How side-chain swaps shape a minibinder for an AIG1-type G domain

The starting design is an 80-residue helical minibinder set against the AIG1-type G domain-containing protein of Adineta ricciae. All structures here are computed, so every effect on binding is a prediction and not a measurement.

Starting design: MSDEERRILMLFVKALIKLNSYPAPVDPKIAFKLAVRFLRRRGFTLEEIREVYEEFKRETPDEKLKEEFREFLKIFEEEE

Target: MAQTLIKTKLNLIPLKYKSCAVVVGKTGVGKSVLIGGLCRSNENFRNTVVHGDVTFCLIDSPGIDTLRQTPENWNLLRNALTAKCINTIFVIIKYDFSLERMLEDFNEIRRLMGKFSTRFVVMVSHWDAAQEPNEDFRKICSSFENICSNVIFYSMDSPKNDLAGLMYGCICHMSRDKLTISDEEFSKWKEQY

Predicted complex (target, then binder):
């Protein structure tokens, strides 16, 4: 563990290189709102986040809850996960008063793509709904502590420059090793789902 | 620590501090622990964070942000 942390620091992406992450989650958790609020709408830069000094690529994926009903979404998910230079998976989980429901949603994603769990950054959407933010923050962070790399909390009203900066920092401090899924592994994912 | 590493780290901590006050703010003593653990897992040392803080002080006129970064440093030291 200590040796891995030291080596991870040495893998920082220089500021000028393009950095890429993929966003995964169920429909309705706020994934499209996040991407729409952060990414440019210009056709040539559709998946690019540009806010001040921060530039990175943010790739959408189909809602994981659509995979059974819409088989072609499996290929879209694979393409998103294996796009060039992806090193980070932002897992969007909607804030819920019930921590158990939040963990159920996360575990559905982890059962599917848990081999990549060291690349997970959990993003808790709708954080404005937290009634006891100190206690909720503590409980959520404790529950996710050893099953993902980091946790970010946000809402629609979060300042976009600061949200992009946090996400960029997570990407830059993540391992540079590529995400790969062989044809055999991908077939097993579909079989087990 | 290289100039690029210092800039990226400074951007990360700055964003963390600013987001923590919005919209459901969390006590810095609670909120910064997550980020501190993340950085320590990545091998960053207290000396490296202090270097970032000195640069942050020179570049940032906002006294409130400087004090919040100082609180971040304090928590970083405590989590050793």
């Amino acid at each position: 563990m200590a040796q891995t942390l030291i080596k991870t620091k040495l893998n920082l992406i220089p500021l000028k290189y393009k950095s890429c992450a993929v966003v995964v989650g169920k429909t309705g958790v706020g994934k499209s709102v996040l991407i729409g609020g952060l990414c440019r709408s210009n056709e040539n830069f559709r998946n690019t986040v540009v806010h001040g000094d921060v530039t990175f690529c943010l790739i959408d994926s189909p809602g994981i809850d659509t995979l059974r009903q819409t088989p072609e979404n499996w290929n879209l998910l694979r393409n998103a996960l294996t796009a060039k230079c992806i090193n980070t998976i932002f897992v969007i989980i909607k804030y819920d008063f019930s921590l158990e429901r939040m963990l159920e949603d996360f575990n559905e994603i982890r059962r599917l793509m848990g081999k990549f769990s060291t690349r997970f950054v959990v993003m808790v959407s709708h954080w404005d709904a937290a009634q006891e933010p100190n206690e909720d923050f503590r409980k959520i962070c404790s529950s996710f502590e050893n099953i993902c790399s980091n946790v970010i909390f946000y809402s629609m009203d979060s300042p976009k420059n600061d949200l992009a900066g946090l996400m960029y920092g997570c990407i830059c401090h993540m391992s540079r090793d590529k995400l790969t899924i062989s044809d055999e592994e991908f077939s097993k994912w579909k079989e087990q789902y | 620590m290289s100039d690029e590493e210092r800039r990226i780290l400074m951007l990360f901590v700055k964003a963390l501090i600013k987001l923590n006050s919005y919209p459901a703010p969390v006590d810095p003593k609670i909120a910064f622990k997550l980020a501190v653990r993340f950085l320590r897992r990545r091998g960053f040392t207290l000396e490296e964070i202090r270097e970032v803080y000195e640069e942050f002080k020179r570049e940032t006129p906002d006294e409130k942000l400087k004090e919040e970064f100082r609180e971040f440093l304090k928590i970083f030291e405590e989590e050793e």

The binder's first helix lays F12, A15 and L19 along a target helix bearing D162, G165, L166 and G169. The following loop makes backbone hydrogen bonds to target W127 and N134. The second helix runs past target F137, C141, E145 and H173, and the loop after it reaches target K9.

1. What happens when the second helix trades a charge for a ring in R37Y? Result: The prediction is a large loss. Binder R37 forms a salt bridge with target E145, which a neutral tyrosine cannot replace. The mutant cannot be placed reliably on the target, so the missing bridge is only a possible cause. The starting design remains the running best.

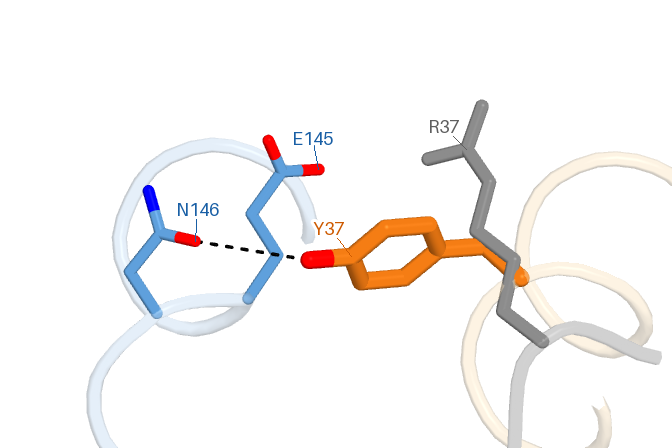
R37Y beside target E145 and N146, with the old side chain in gray, the new one in orange and target residues in blue. Each close-up shows one of several predicted models, with close polar atoms joined by dashes; a bond that most other predictions lack is treated as absent in the text.

2. How much can a hydroxyl on the first helix matter, as in F12Y? Result: The swap is predicted to be helpful. Like phenylalanine, tyrosine rests against target L166 and G169, and it also hydrogen-bonds to target N150. The gain probably comes from reaching a polar partner while keeping the ring's nonpolar contacts. Y12 enters the running best.

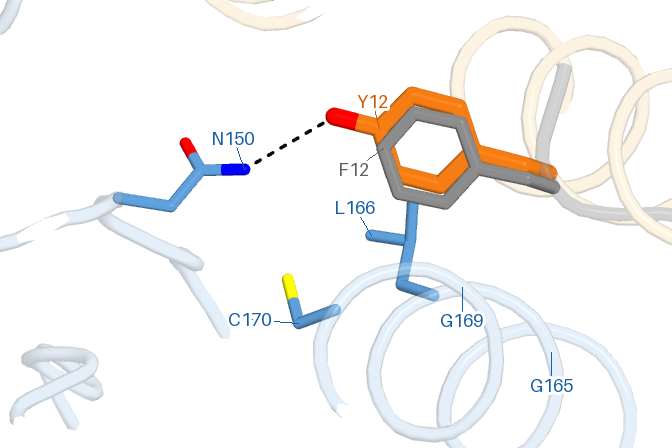
F12Y among target N150, L166 and G169.

3. What does Y22K do in the loop after the first helix? Result: It is predicted to be harmless, but brings no gain. Tyrosine lies against target P159, whereas lysine finds no lasting partner, and binder E4 also leaves target L12. These contacts appear to contribute little. The running best keeps Y22.

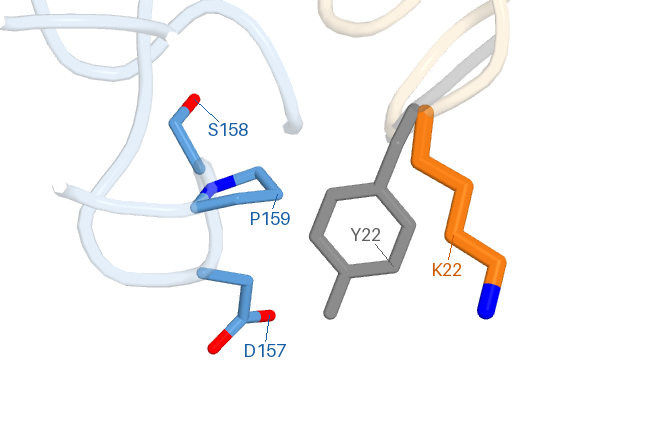
Y22K near target D157, S158 and P159.

4. What if the loop after the second helix gains a side chain through G43L? Result: The mutant comes out far behind in the prediction and is dropped. Glycine and leucine both only graze target K9. Binder A31 gains contact with target F137, but binder E4, E5 and I8 lose contacts around target L10 and L12. Glycine may permit a turn or a close approach that a larger residue disturbs.

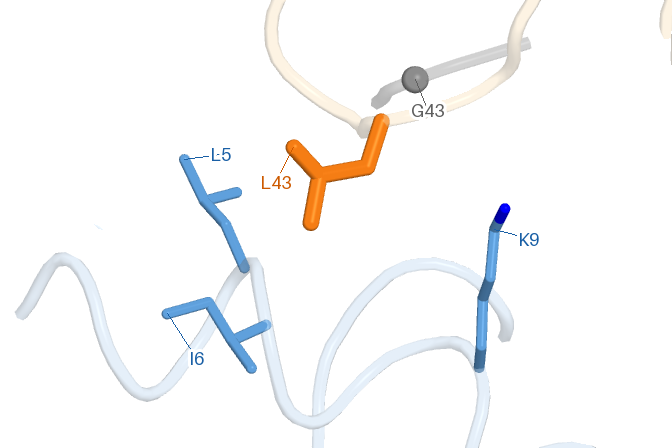
G43L with target L5, I6 and K9.

5. How does the second helix take a smaller nonpolar residue in F38L? Result: The swap is expected to hurt. Phenylalanine spans target N150 and H173, while leucine reaches only N150. The broad ring seems to offer the histidine a surface that leucine cannot, and F38 stays.

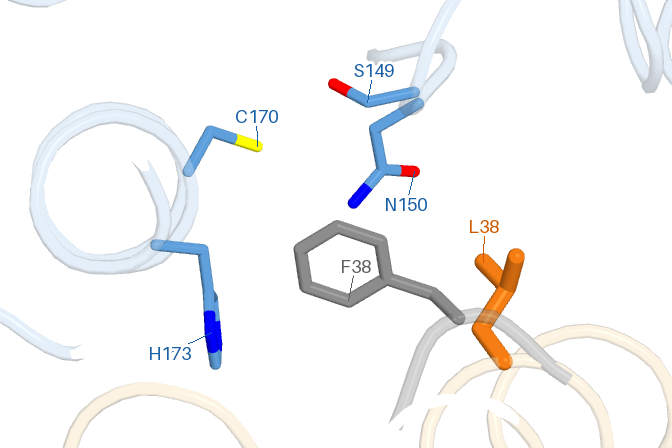
F38L among target S149, N150, C170 and H173.

6. What follows from reversing a charge on the same helix with R41E? Result: The predicted standing is about unchanged. Arginine's salt bridge to target E145 disappears, and glutamate makes no stable contact. Binder L19, L34 and F44 also lose touch with target S158, F137 and L10, respectively. The bridge seems dispensable, as ion pairs exposed to water often are. R41 is retained.

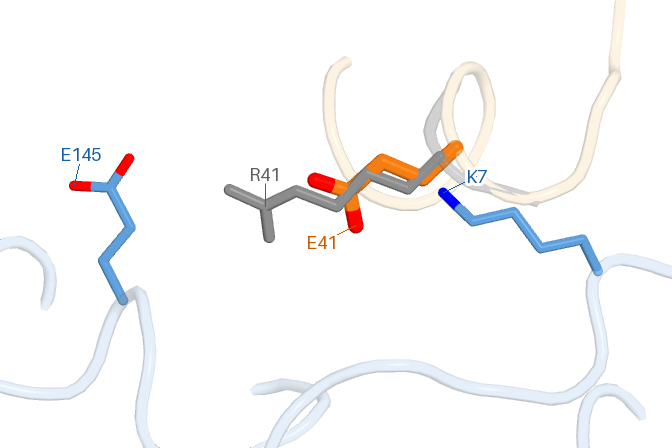
R41E near target K7 and E145.

7. And removing a charge early in the first helix, with E5N? Result: The mutant comes out about level in the prediction and is not adopted. Glutamate touches target L10 and L12, and the shorter asparagine holds neither. Binder E4 and I8 shed contacts too, which suggests that this edge of the interface carries little weight.

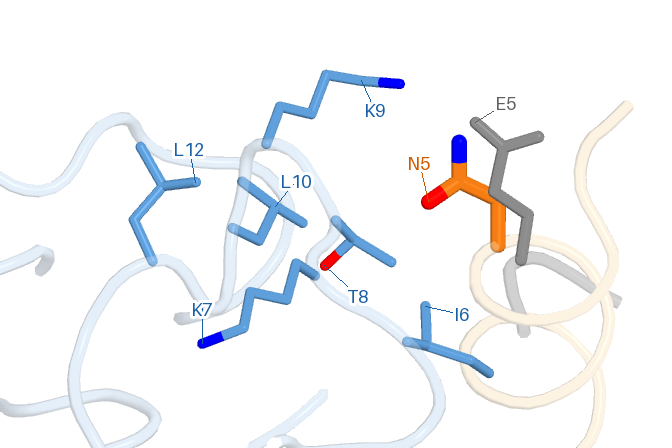
E5N alongside target K9, L10 and L12.

8. What does a flexible chain do in place of the first helix's tyrosine, in Y12M? Result: The mutant scores below the running best. Methionine still meets target G169, but loses the hydrogen bond to target N150 and the contact with L166. Other contacts shift, including a new hydrogen bond from binder R42 to target H173, without making up the difference. Taken with F12Y, this suggests that the site favors a ring tipped with a hydroxyl. Y12 stays.

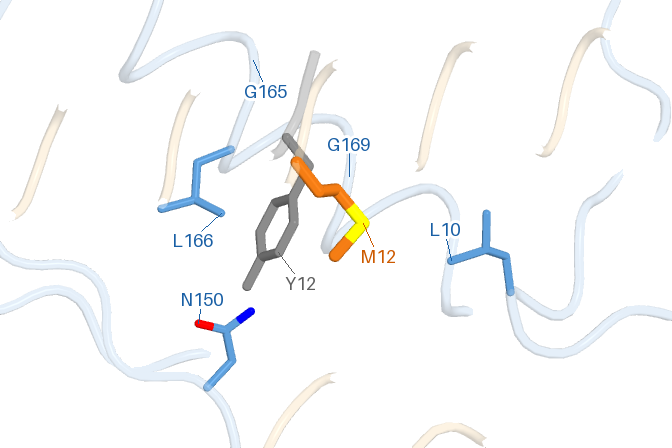
Y12M among target N150, G165, L166 and G169.

9. What comes of enlarging a residue in the loop between the first two helices, with V26Y? Result: It is a predicted loss. Tyrosine meets the same target residues as valine, namely P133, N134 and F137, while contacts elsewhere come and go. These changes do not clearly explain the outcome, though the ring may fit less comfortably. The running best keeps valine.

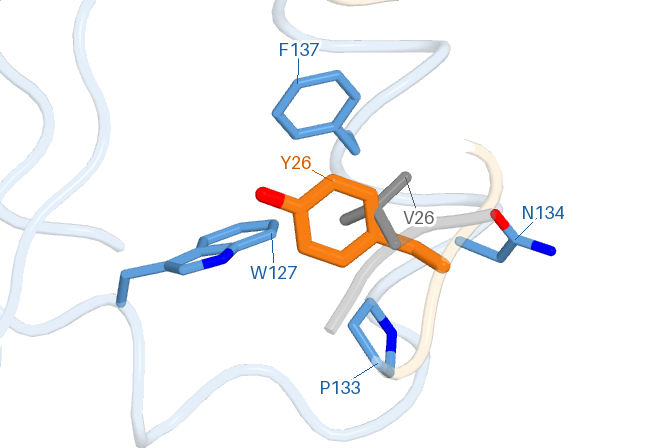
V26Y beside target W127, P133, N134 and F137.

10. What if L19G strips a side chain from the end of the first helix? Result: The swap is predicted to be very harmful. Leucine nestles among target S158, D162, L163 and L166, and glycine keeps none of these contacts. A new backbone hydrogen bond from binder G43 to target K9 does not compensate. Lost nonpolar burial is the likely cost, and the mutant is set aside.

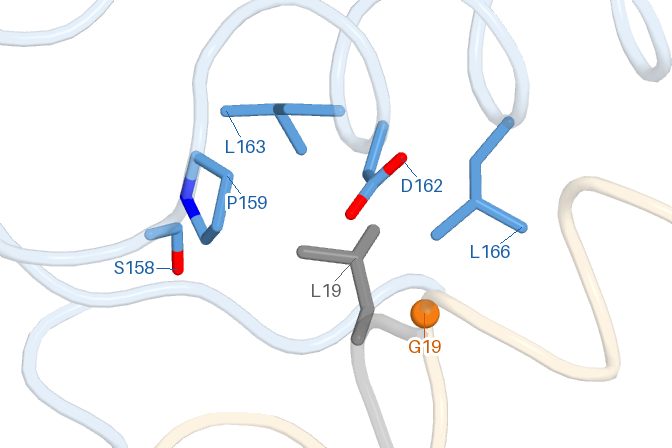
L19G among target S158, D162, L163 and L166.

11. How does the same position respond to L19I? Result: The prediction hardly moves. Isoleucine reaches the same target residues as leucine, although binder L34 loses target F137 and binder R41 loses its salt bridge. Nonpolar bulk therefore seems to matter more here than where the chain branches. Leucine is carried forward.

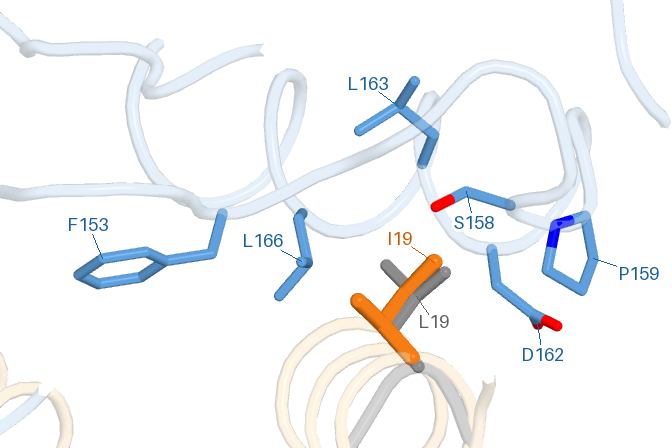
L19I with target F153, S158, D162, L163 and L166.

12. What does an aromatic residue do in the loop after the second helix, in G43W? Result: This mutant scores far below the running best. Glycine only brushes target K9, and the mutant yields no trustworthy placement from which to read new contacts. Since leucine also fares badly, the position plausibly needs glycine's small size or backbone freedom. G43 remains.

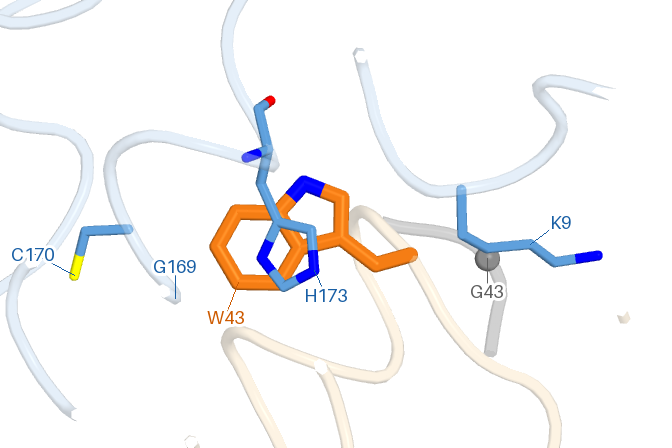
G43W laid onto the earlier design's pose, with target K9, G169, C170 and H173.

13. What is the effect of shortening an acid on the third helix, with E48D? Result: The swap is expected neither to help nor to hurt. Glutamate's salt bridge to target K9 is lost, and aspartate finds no replacement. Meanwhile, target Y168 exchanges its contact with binder I8 for a hydrogen bond to binder R7. The bridge may be minor, or the new bond may offset it. E48 is kept.

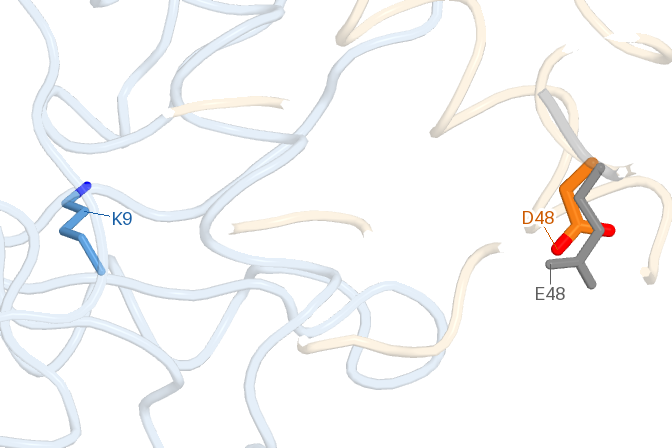
E48D near target K9.

14. How does the second helix respond to A31P? Result: A large loss is predicted. Alanine scarcely reaches target F137, and proline makes fuller contact, while binder F38 gains target C170. However, binder L19, L34 and R41 lose their contacts with target S158, F137 and E145. Those same losses are tolerated in R41E, so a likelier cause is strain from proline, which cannot donate a helical hydrogen bond. Alanine stays.

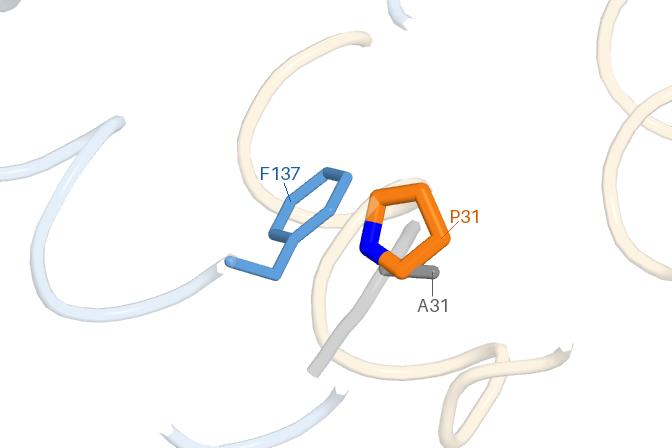
A31P beside target F137.

15. What if I8G removes a branched side chain from the first helix? Result: The mutant comes out ahead in the prediction and becomes the running best. Isoleucine presses against target L10, Y168 and C172, whereas glycine only skims target Y168, G169, C172 and H173. Some other contacts fade, but binder E4 now meets target C172 and forms a salt bridge with R176, and binder L9 gains a backbone hydrogen bond to target H173. Removing bulk may let the two helices settle closer.

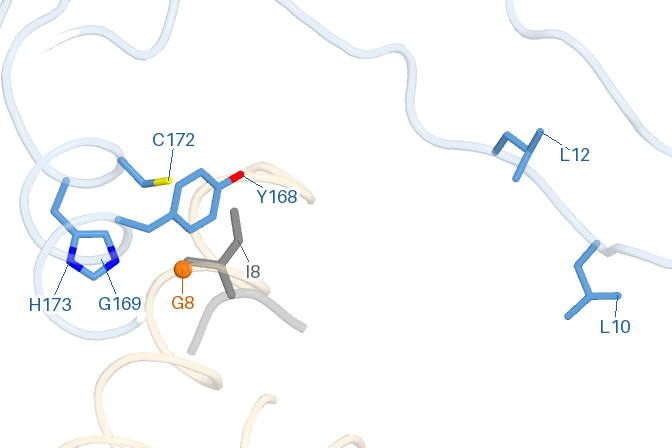
I8G among target L10, Y168, G169, C172 and H173.

16. What happens when F44R puts a charge in the loop after the second helix? Result: The swap is a predicted gain and is kept. Arginine lies against target H173, as phenylalanine does. Binder L11, Y12 and I30 gain contacts with target H51, G169 and F137, respectively, while binder L9 leaves target H173 and binder P23 leaves target D128. The local contact does not explain the gain, which may reflect a small shift of the whole binder.

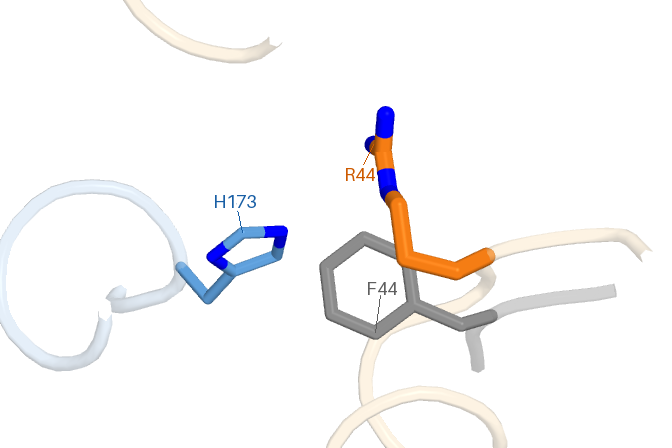
F44R beside target H173.

The best design overall combines F12Y, I8G and F44R. It comes out far ahead of the start in the prediction, with a confidently modeled interface.

Final design: MSDEERRGLMLYVKALIKLNSYPAPVDPKIAFKLAVRFLRRRGRTLEEIREVYEEFKRETPDEKLKEEFREFLKIFEEEE

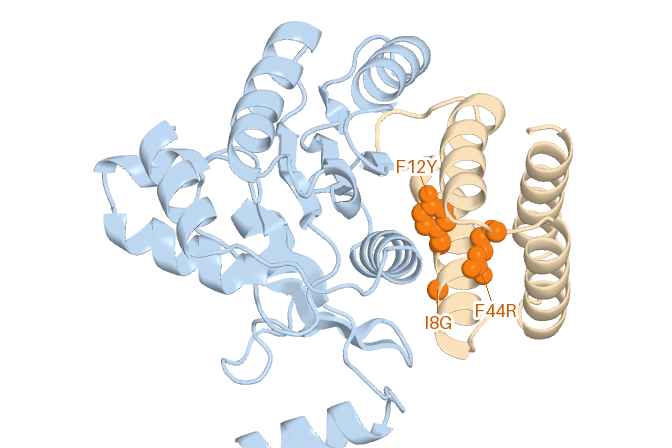
The whole final complex, with the target in pale blue, the binder in pale orange and side chains that differ from the start as orange spheres.

So what does this target want from a binder? Along the first helix, the predictions favor a tyrosine at position 12 that covers target L166 and G169 and bonds to N150, leucine or isoleucine at 19 against target L163 and L166, and glycine over isoleucine at 8. Further along the binder, they favor compact valine over tyrosine at 26 beside target F137, with phenylalanine at 38 and arginine at 44 against target H173.

The predictions are largely indifferent to the swaps tried at binder positions 5, 22, 41 and 48, even where a salt bridge is lost. They weigh most heavily against emptying position 19, putting proline at 31, replacing arginine with tyrosine at 37, and adding bulk in place of the glycine at 43.